The target is a DUF4168 domain-containing protein from Rhodobacterales: MPNAKMFTTALTALTIAVAPVATLPAMAQQSTAQAEISDTELDAFVVAFEDVIAIEQEYGTRLQDVTDEAEKQALINEAQAEITQAVEEAPDIEVDRYVEILEIAQADPDLQAKLTSRLQN

The starting binder is a nanobody: QVQLQESGGGLVQPGGSLRLSCSASGSLFTPIVMGWYRQALGKQRELVANITRGGRTRYIDSVKGRFTISRDNAKNMVYLQMNSLKPEDTAVYFCNALQRVFGKPFELEDYWGQGTQVTVSS

Structure prediction before any mutation:
Amino acid sequence: MPNAKMFTTALTALTIAVAPVATLPAMAQQSTAQAEISDTELDAFVVAFEDVIAIEQEYGTRLQDVTDEAEKQALINEAQAEITQAVEEAPDIEVDRYVEILEIAQADPDLQAKLTSRLQN
Amino acid sequence: QVQLQESGGGLVQPGGSLRLSCSASGSLFTPIVMGWYRQALGKQRELVANITRGGRTRYIDSVKGRFTISRDNAKNMVYLQMNSLKPEDTAVYFCNALQRVFGKPFELEDYWGQGTQVTVSS
Repeated sequence: MPNAKMFTTALTALTIAVAPVATLPAMAQQSTAQAEISDTELDAFVVAFEDVIAIEQEYGTRLQDVTDEAEKQALINEAQAEITQAVEEAPDIEVDRYVEILEIAQADPDLQAKLTSRLQN
Repeated sequence: QVQLQESGGGLVQPGGSLRLSCSASGSLFTPIVMGWYRQALGKQRELVANITRGGRTRYIDSVKGRFTISRDNAKNMVYLQMNSLKPEDTAVYFCNALQRVFGKPFELEDYWGQGTQVTVSS
């Protein structure tokens, strides 16, 4: 039987990675004035997004046996750093643009459909 | 529904090698991430390695340098080459595939194989 889970961490994982930067959302809103998202950008986003999911699987395993809160927080911080690095290294997309696309996709059904198509191949 | 079938497990001496294979069928789409987990007796299932459609790999520290994950997207296959096997690698190995929940682009669904036993013993 397949195990259906609501896996929302891809959106929250990047938010976790950049959450300490309190002023970034305001700067990102200014840069979102360029709202049109090309097919090339969507392709680049999907590659980065899939890399982030793979990191989250690793840290999910490492966290499952950790009971000490300080150690847990250290692993969460490490995961955030790894996710940020993966997005920084991703070809053809910048971190700010990745975050912008994530945010737009939460409320835009046309973008959701385009992303779904690419994620389902 | 994605259906996964593992093969390649068995009994091997310490220092030996095995190659695990997993085929994914029943889906029109390439899974976004595929991987191998293992579960030793009395322990929780843990990630061993995963690989994205683009070929980026990750490994847990205890297998780095000994295990290599690879995938063939055209055949929906994932492989785990296991070298320099140790008794602590003894476990049931499960193939895993992550797929989007249909119609919900930010929700993922795990699919699992039935598992293949790997036993490392002299």

The site is mostly helical. One stretch of the target presents acidic E50, D51 and E58 alongside I53, A54 and Q57, while another presents L115, L119 and Q120. The binder meets them with all three CDR loops and part of its framework. Numbering is sequential along each chain and follows no antibody scheme.

All structures and outcomes here are computed predictions, not measurements. Each variant mutates the binder and is compared with the parent, the best design so far.

## F102P

CDR3 residue F102 only grazes target Q120. What does proline do here?

The variant ranks better and becomes the parent. P102 also just grazes Q120, so the contacts do not explain the gain; proline may favor a useful loop shape.

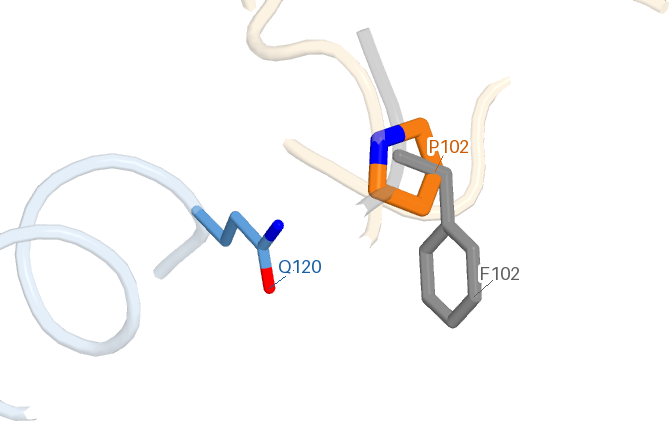
F102P beside target Q120, with the old side chain gray, the new one orange and target residues blue. The close-ups each come from a single predicted structure, whose polar contacts are dashed; the description keeps to bonds found in a majority of the models.

## R56L

In CDR2, R56 lies against target D51 and forms salt bridges with D51 and E89. Can leucine stand in?

R56L is predicted to impair binding severely and is dropped. No reliable pose emerges, probably because leucine cannot pair with either carboxylate.

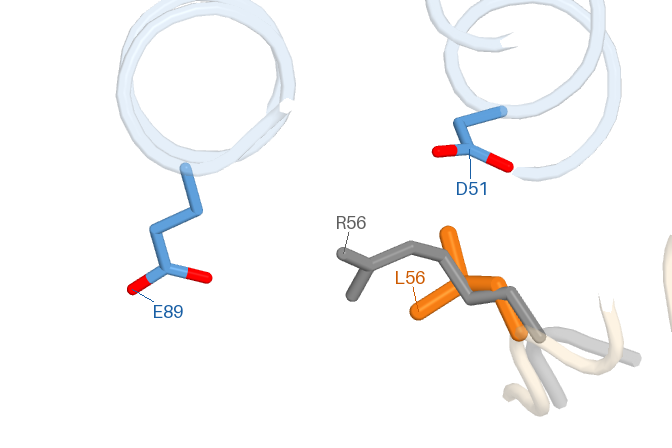
R56L with target D51 and E89.

## R53G

Another CDR2 arginine, R53, pairs with target E50 and hydrogen-bonds to the backbone of R118 and N121. What if its side chain is removed?

The change is predicted to be tolerated, with no gain, so the parent stays. The binder backbone at G53 and G54 now hydrogen-bonds to E50, and T52 rests against it, which may compensate.

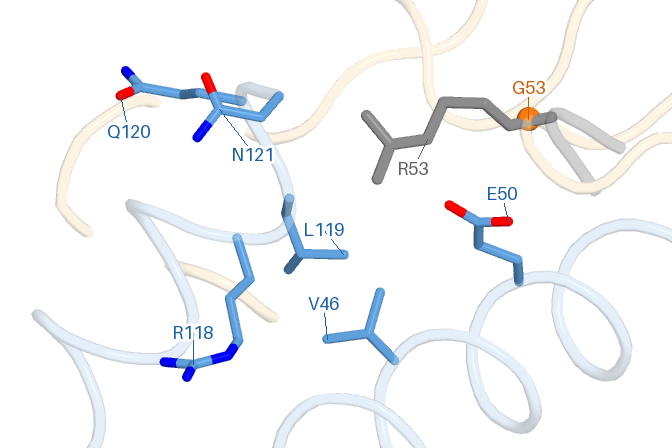
R53G with target E50, R118 and N121.

## L98H/G103S

In CDR3, L98 rests on target Q57 and G103 brushes Q120. How do two polar replacements fare?

They rank far worse and are discarded, with no dependable pose. Histidine may fit poorly near Q57, or the loop may need glycine's flexibility.

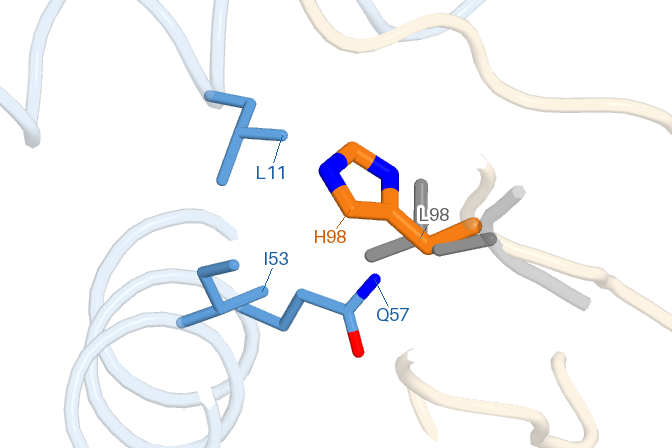
L98H with target L11, I53 and Q57.

## N50K/R58Y

Binder N50 hydrogen-bonds to target Q57 and the A54 backbone. R58, also in CDR2, covers A54 and I55 and forms salt bridges with E58 and E82. What follows from changing both?

By the model, this variant is far less likely to bind, and the parent stands. Its pose is uncertain. Tyrosine cannot keep the salt bridges and lysine may be too long for asparagine's place, so either could be responsible.

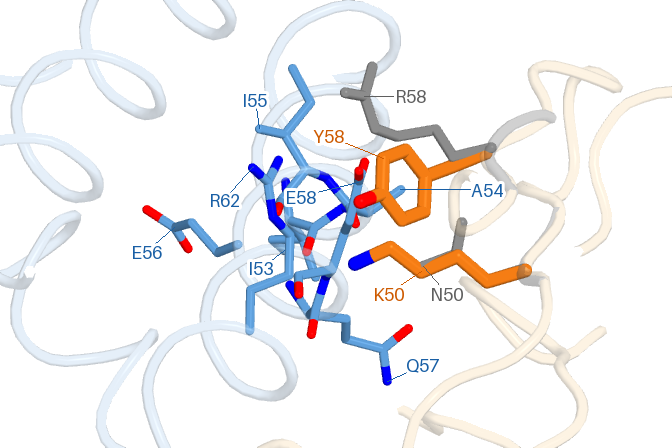
N50K/R58Y laid onto the parent's pose, near target A54, I55, Q57 and E58.

## F29N

CDR1 residue F29 leans on target Q120. What happens with a smaller, polar side chain?

F29N is predicted to improve binding and is carried forward. N29 keeps the contact, while binder R53 settles against E50 and R100 against T116. An amide may suit a glutamine neighbor better than a hydrophobic ring does.

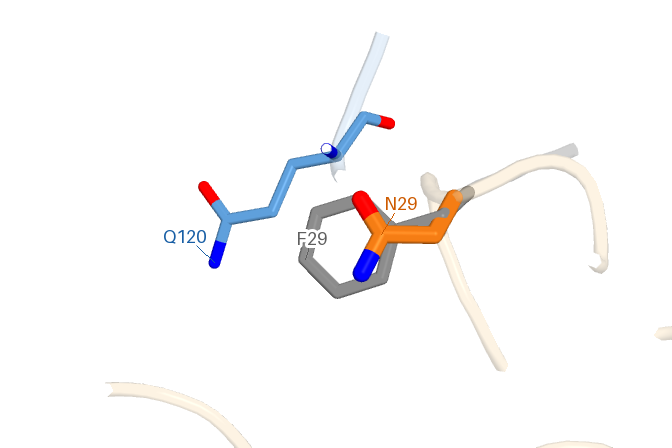
F29N beside target Q120.

## Y111F

Y111, at the end of CDR3, contacts target P2. Does its hydroxyl matter?

The variant ranks about the same and is not kept. F111 has no lasting target contact, suggesting that the touch on P2 contributes little.

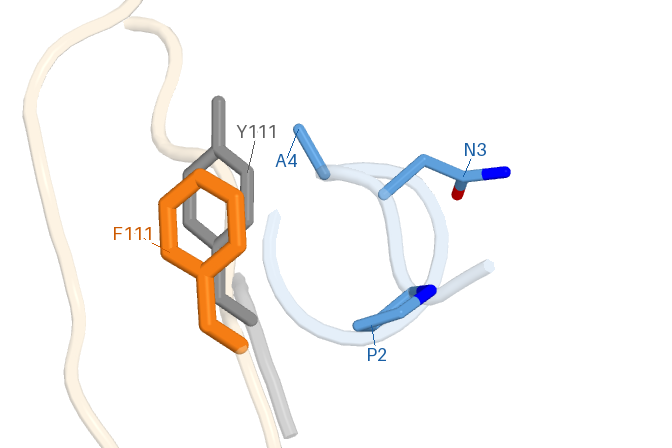
Y111F with target P2, N3 and A4.

## T30I/Y59G

T30 in CDR1 skims target Q120, and Y59 in CDR2 skims E58. What comes of replacing them?

A weaker binder is expected, so the parent stays. I30 brushes Q120 and N121, and G59 makes no steady contact. Framework Y37 and Q44 gain packing, but L47 loses its backbone hydrogen bond to target T61. Glycine may loosen the binder's strand, though neither mutation is tested alone.

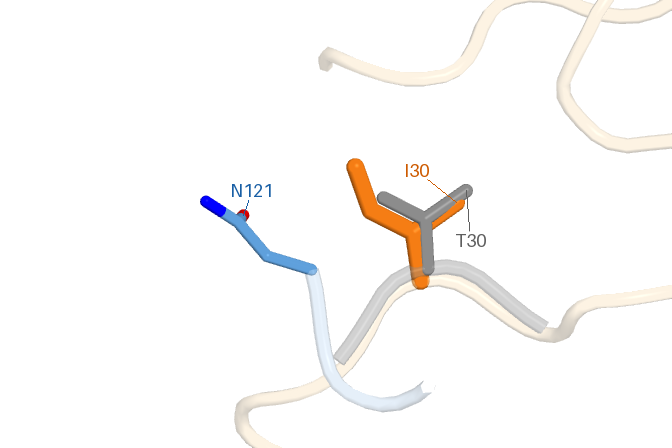
T30I beside target N121.

## R100Q

CDR3 residue R100 lies across target T116, L119 and Q120. How does glutamine compare?

It ranks far better and joins the parent. Q100 still rests on T116 and L119 and adds hydrogen bonds to T116 and Q120. The shorter, neutral amide seems to match these polar groups well enough to outweigh lost framework contacts with target T61 and Q64.

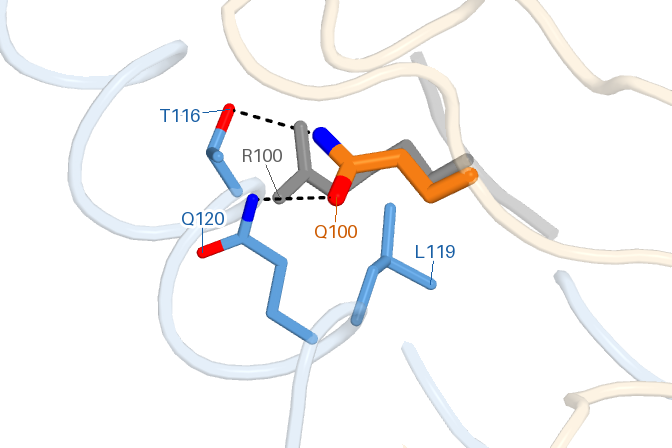
R100Q with target T116, L119 and Q120.

## N50E/F106V

Binder N50 hydrogen-bonds to target A54 and Q57, while F106 in CDR3 nestles among F49, A105 and L115. What do glutamate and valine make of these places?

The pair is predicted to be highly damaging and is dropped. Binder E50 touches A54 without either hydrogen bond. V106 leaves the hydrophobic patch, meeting A10 and bonding through its backbone to T116, which loses its bond to binder Q100. Both mutations plausibly contribute.

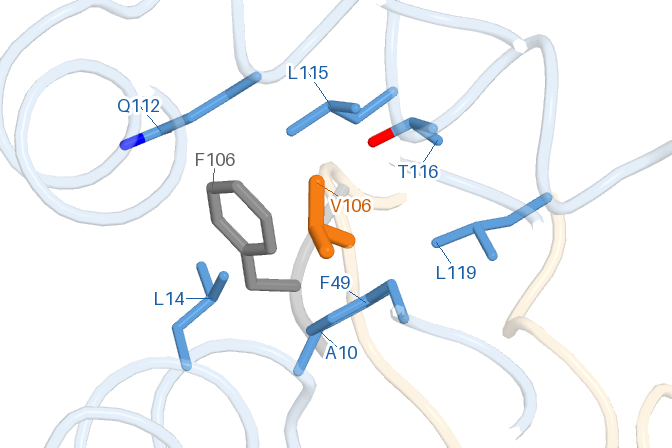
F106V with target A10, F49, L115 and T116.

## N96H/L108Y

In CDR3, N96 hydrogen-bonds to target Q57 and L108 sits against I53. How do rings fare here?

This variant ranks worse and is set aside. Y108 still meets I53, but H96 touches Q57 without a hydrogen bond, and binder N50 loses its bonds to A54 and Q57. Disruption around Q57 is a likely cause.

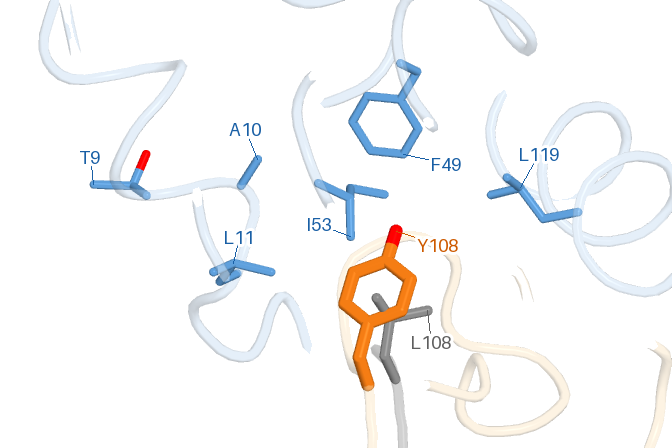
L108Y with target L11, F49 and I53.

## R53I/L98K

Binder R53 pairs with target E50 and bonds to the R118 backbone, while L98 now only grazes I53 and Q57. What if the first loses a charge and the second gains one?

Binding is predicted to be impaired, and the parent is unchanged. Binder I53 rests on target E50, and K98 on Q57. Arginine's bonds are gone without the backbone bonds that glycine supplied, which may explain the drop, although K98 could contribute.

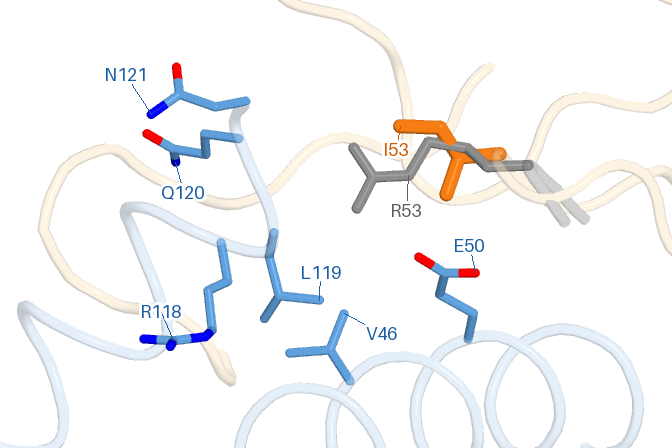
R53I with target E50, R118 and L119.

## L98F

Binder L98 still makes only glancing contact with target I53 and Q57. What does a larger hydrophobic residue do?

L98F is expected to be a weaker binder and is not kept. F98 presses on Q57, but binder Q100 loses its hold on T116, and R56 its salt bridge to E89. The ring may nudge the binder out of position.

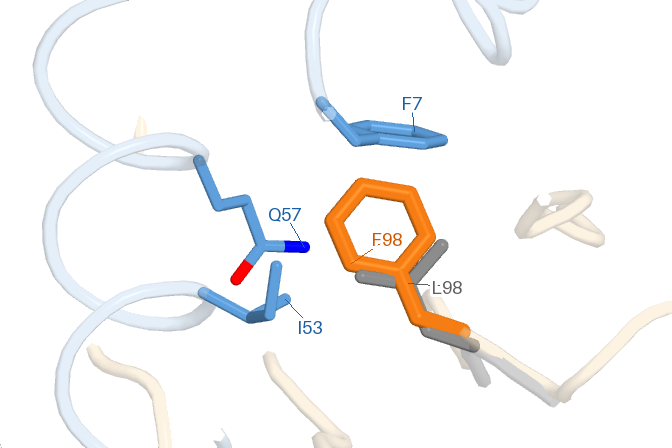
L98F with target F7, I53 and Q57.

## P31F/L98K

P31 in CDR1 has no steady target contact, and L98 grazes I53 and Q57. How does lysine fare in this pairing?

The combination is predicted to be advantageous and becomes the parent. K98 lies along both I53 and Q57. F31 has no steady contact, but neighboring T30 now meets target Q120 and N121, with a backbone-to-backbone hydrogen bond to Q120. Removing proline may free CDR1, and lysine's flexible chain may fit well; neither earns the credit alone.

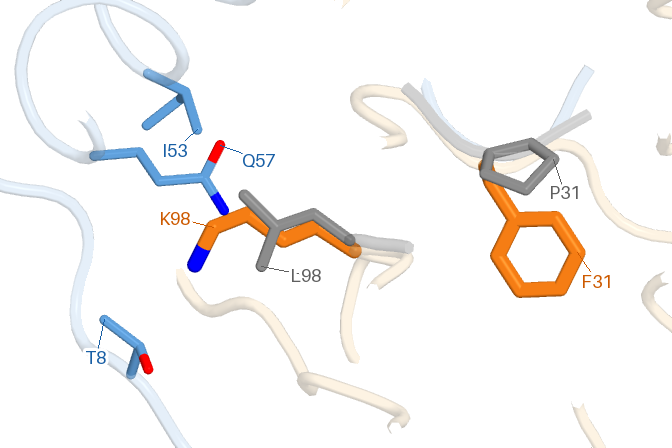
P31F/L98K with target T8, I53 and Q57.

## K98Y

Binder K98 spans target I53 and Q57. Can tyrosine take its place?

The model makes this variant less likely to bind, so lysine stays. Y98 keeps only Q57, and framework Q44 and R45 lose target Q64, despite gains elsewhere. As with histidine and phenylalanine, a rigid ring seems ill suited here.

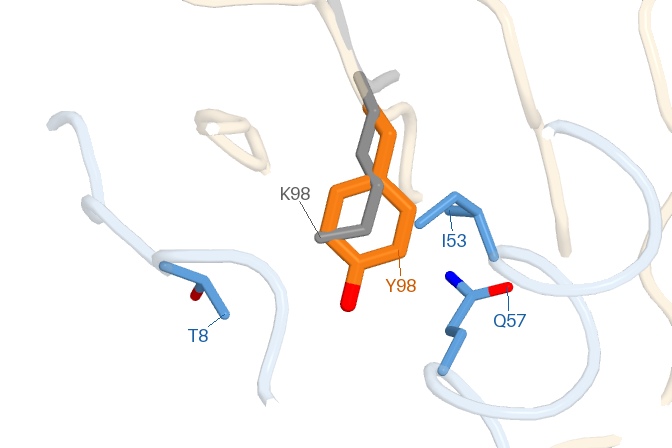
K98Y with target T8, I53 and Q57.

## L108T

Binder L108 rests against target I53. What does the smaller threonine change?

The ranking is essentially unchanged, as is the parent. T108 merely brushes M6, F7, T8 and I53, while framework Q44 gains a hydrogen bond to Q64. Leucine's packing appears dispensable.

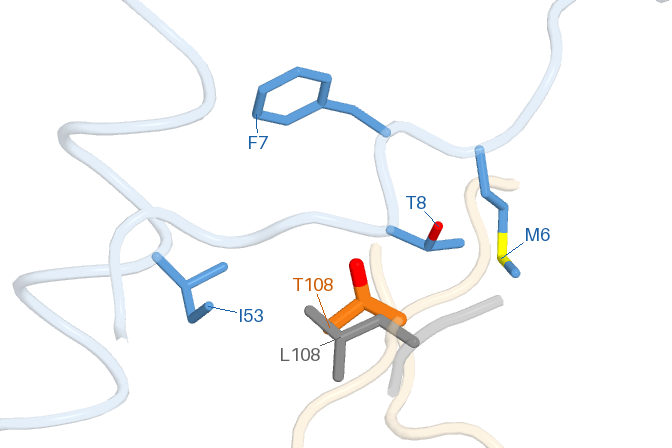
L108T with target M6, F7, T8 and I53.

## P102F/L108P

In CDR3, P102 skims target Q120 and L108 contacts I53. What if the proline moves along the loop?

The variant ranks worse and is dropped. F102 reaches T116 and P108 keeps I53, but binder Q100 trades its side-chain hydrogen bonds for a backbone bond to Q120, and F106 loses L115. An altered loop shape is plausible, consistent with the earlier preference for P102.

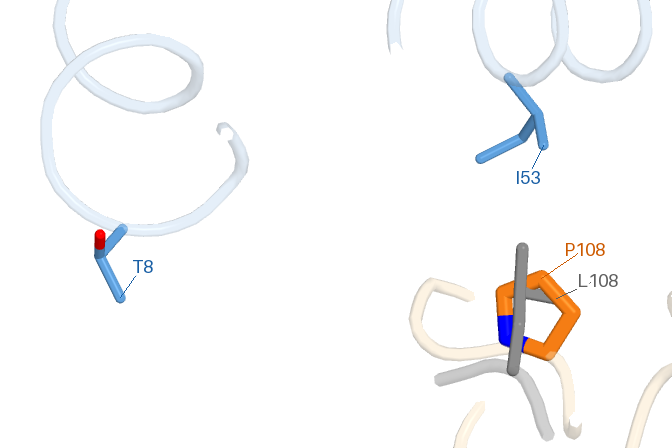
L108P with target T8 and I53.

## E109T

CDR3 residue E109 lightly touches target K5. Does its charge matter?

E109T is predicted to be tolerated but brings no advantage and is not adopted. T109 has no persistent target contact, suggesting that this charge pairing adds little.

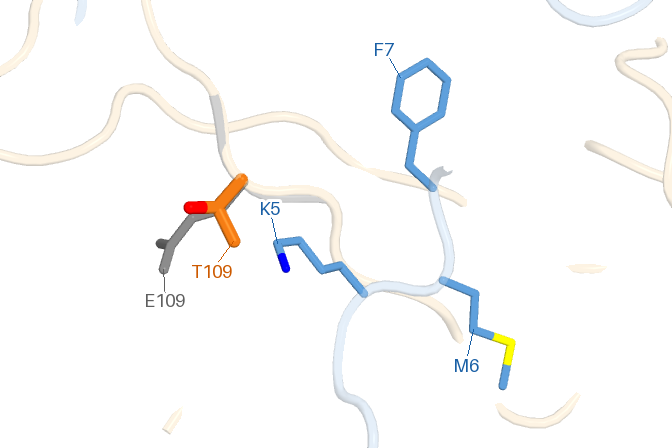
E109T with target K5, M6 and F7.

## The final design

The best design carries F29N/P31F/L98K/R100Q/F102P. It ranks far better than the start, and its interface is confidently predicted.

Its sequence is: QVQLQESGGGLVQPGGSLRLSCSASGSLNTFIVMGWYRQALGKQRELVANITRGGRTRYIDSVKGRFTISRDNAKNMVYLQMNSLKPEDTAVYFCNAKQQVPGKPFELEDYWGQGTQVTVSS

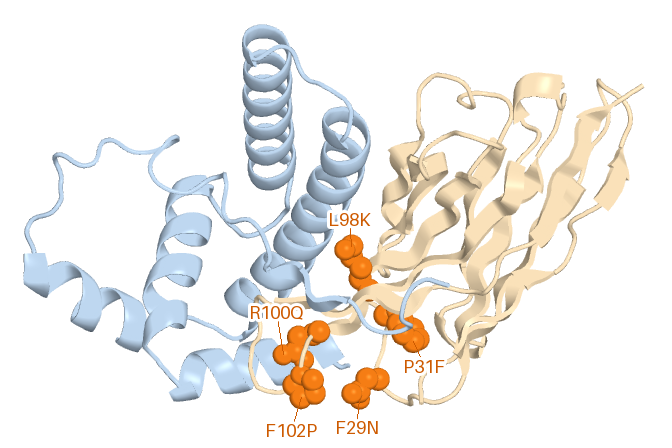
The final complex, with the target pale blue, the binder pale orange and the mutated side chains as orange spheres.

## What this target wants

The predictions favor positive charge facing the target's acids, most clearly binder R56 against D51 and E89, and probably R58 against E58 and E82. They also favor amides: Q100 bonding to target T116 and Q120, and N29 beside Q120. Paired mutations suggest keeping binder N50 and N96 for target Q57, and aromatic F106 for the hydrophobic patch around F49 and L115.

Proline is preferred at binder position 102, and K98 is favored together with F31. Positions 108, 109 and 111 tolerate the single changes tried, and 53 accepts glycine. The predictions argue against rings at 98, leucine at 56, and changes that break the hydrogen bonds to target Q57 or T116.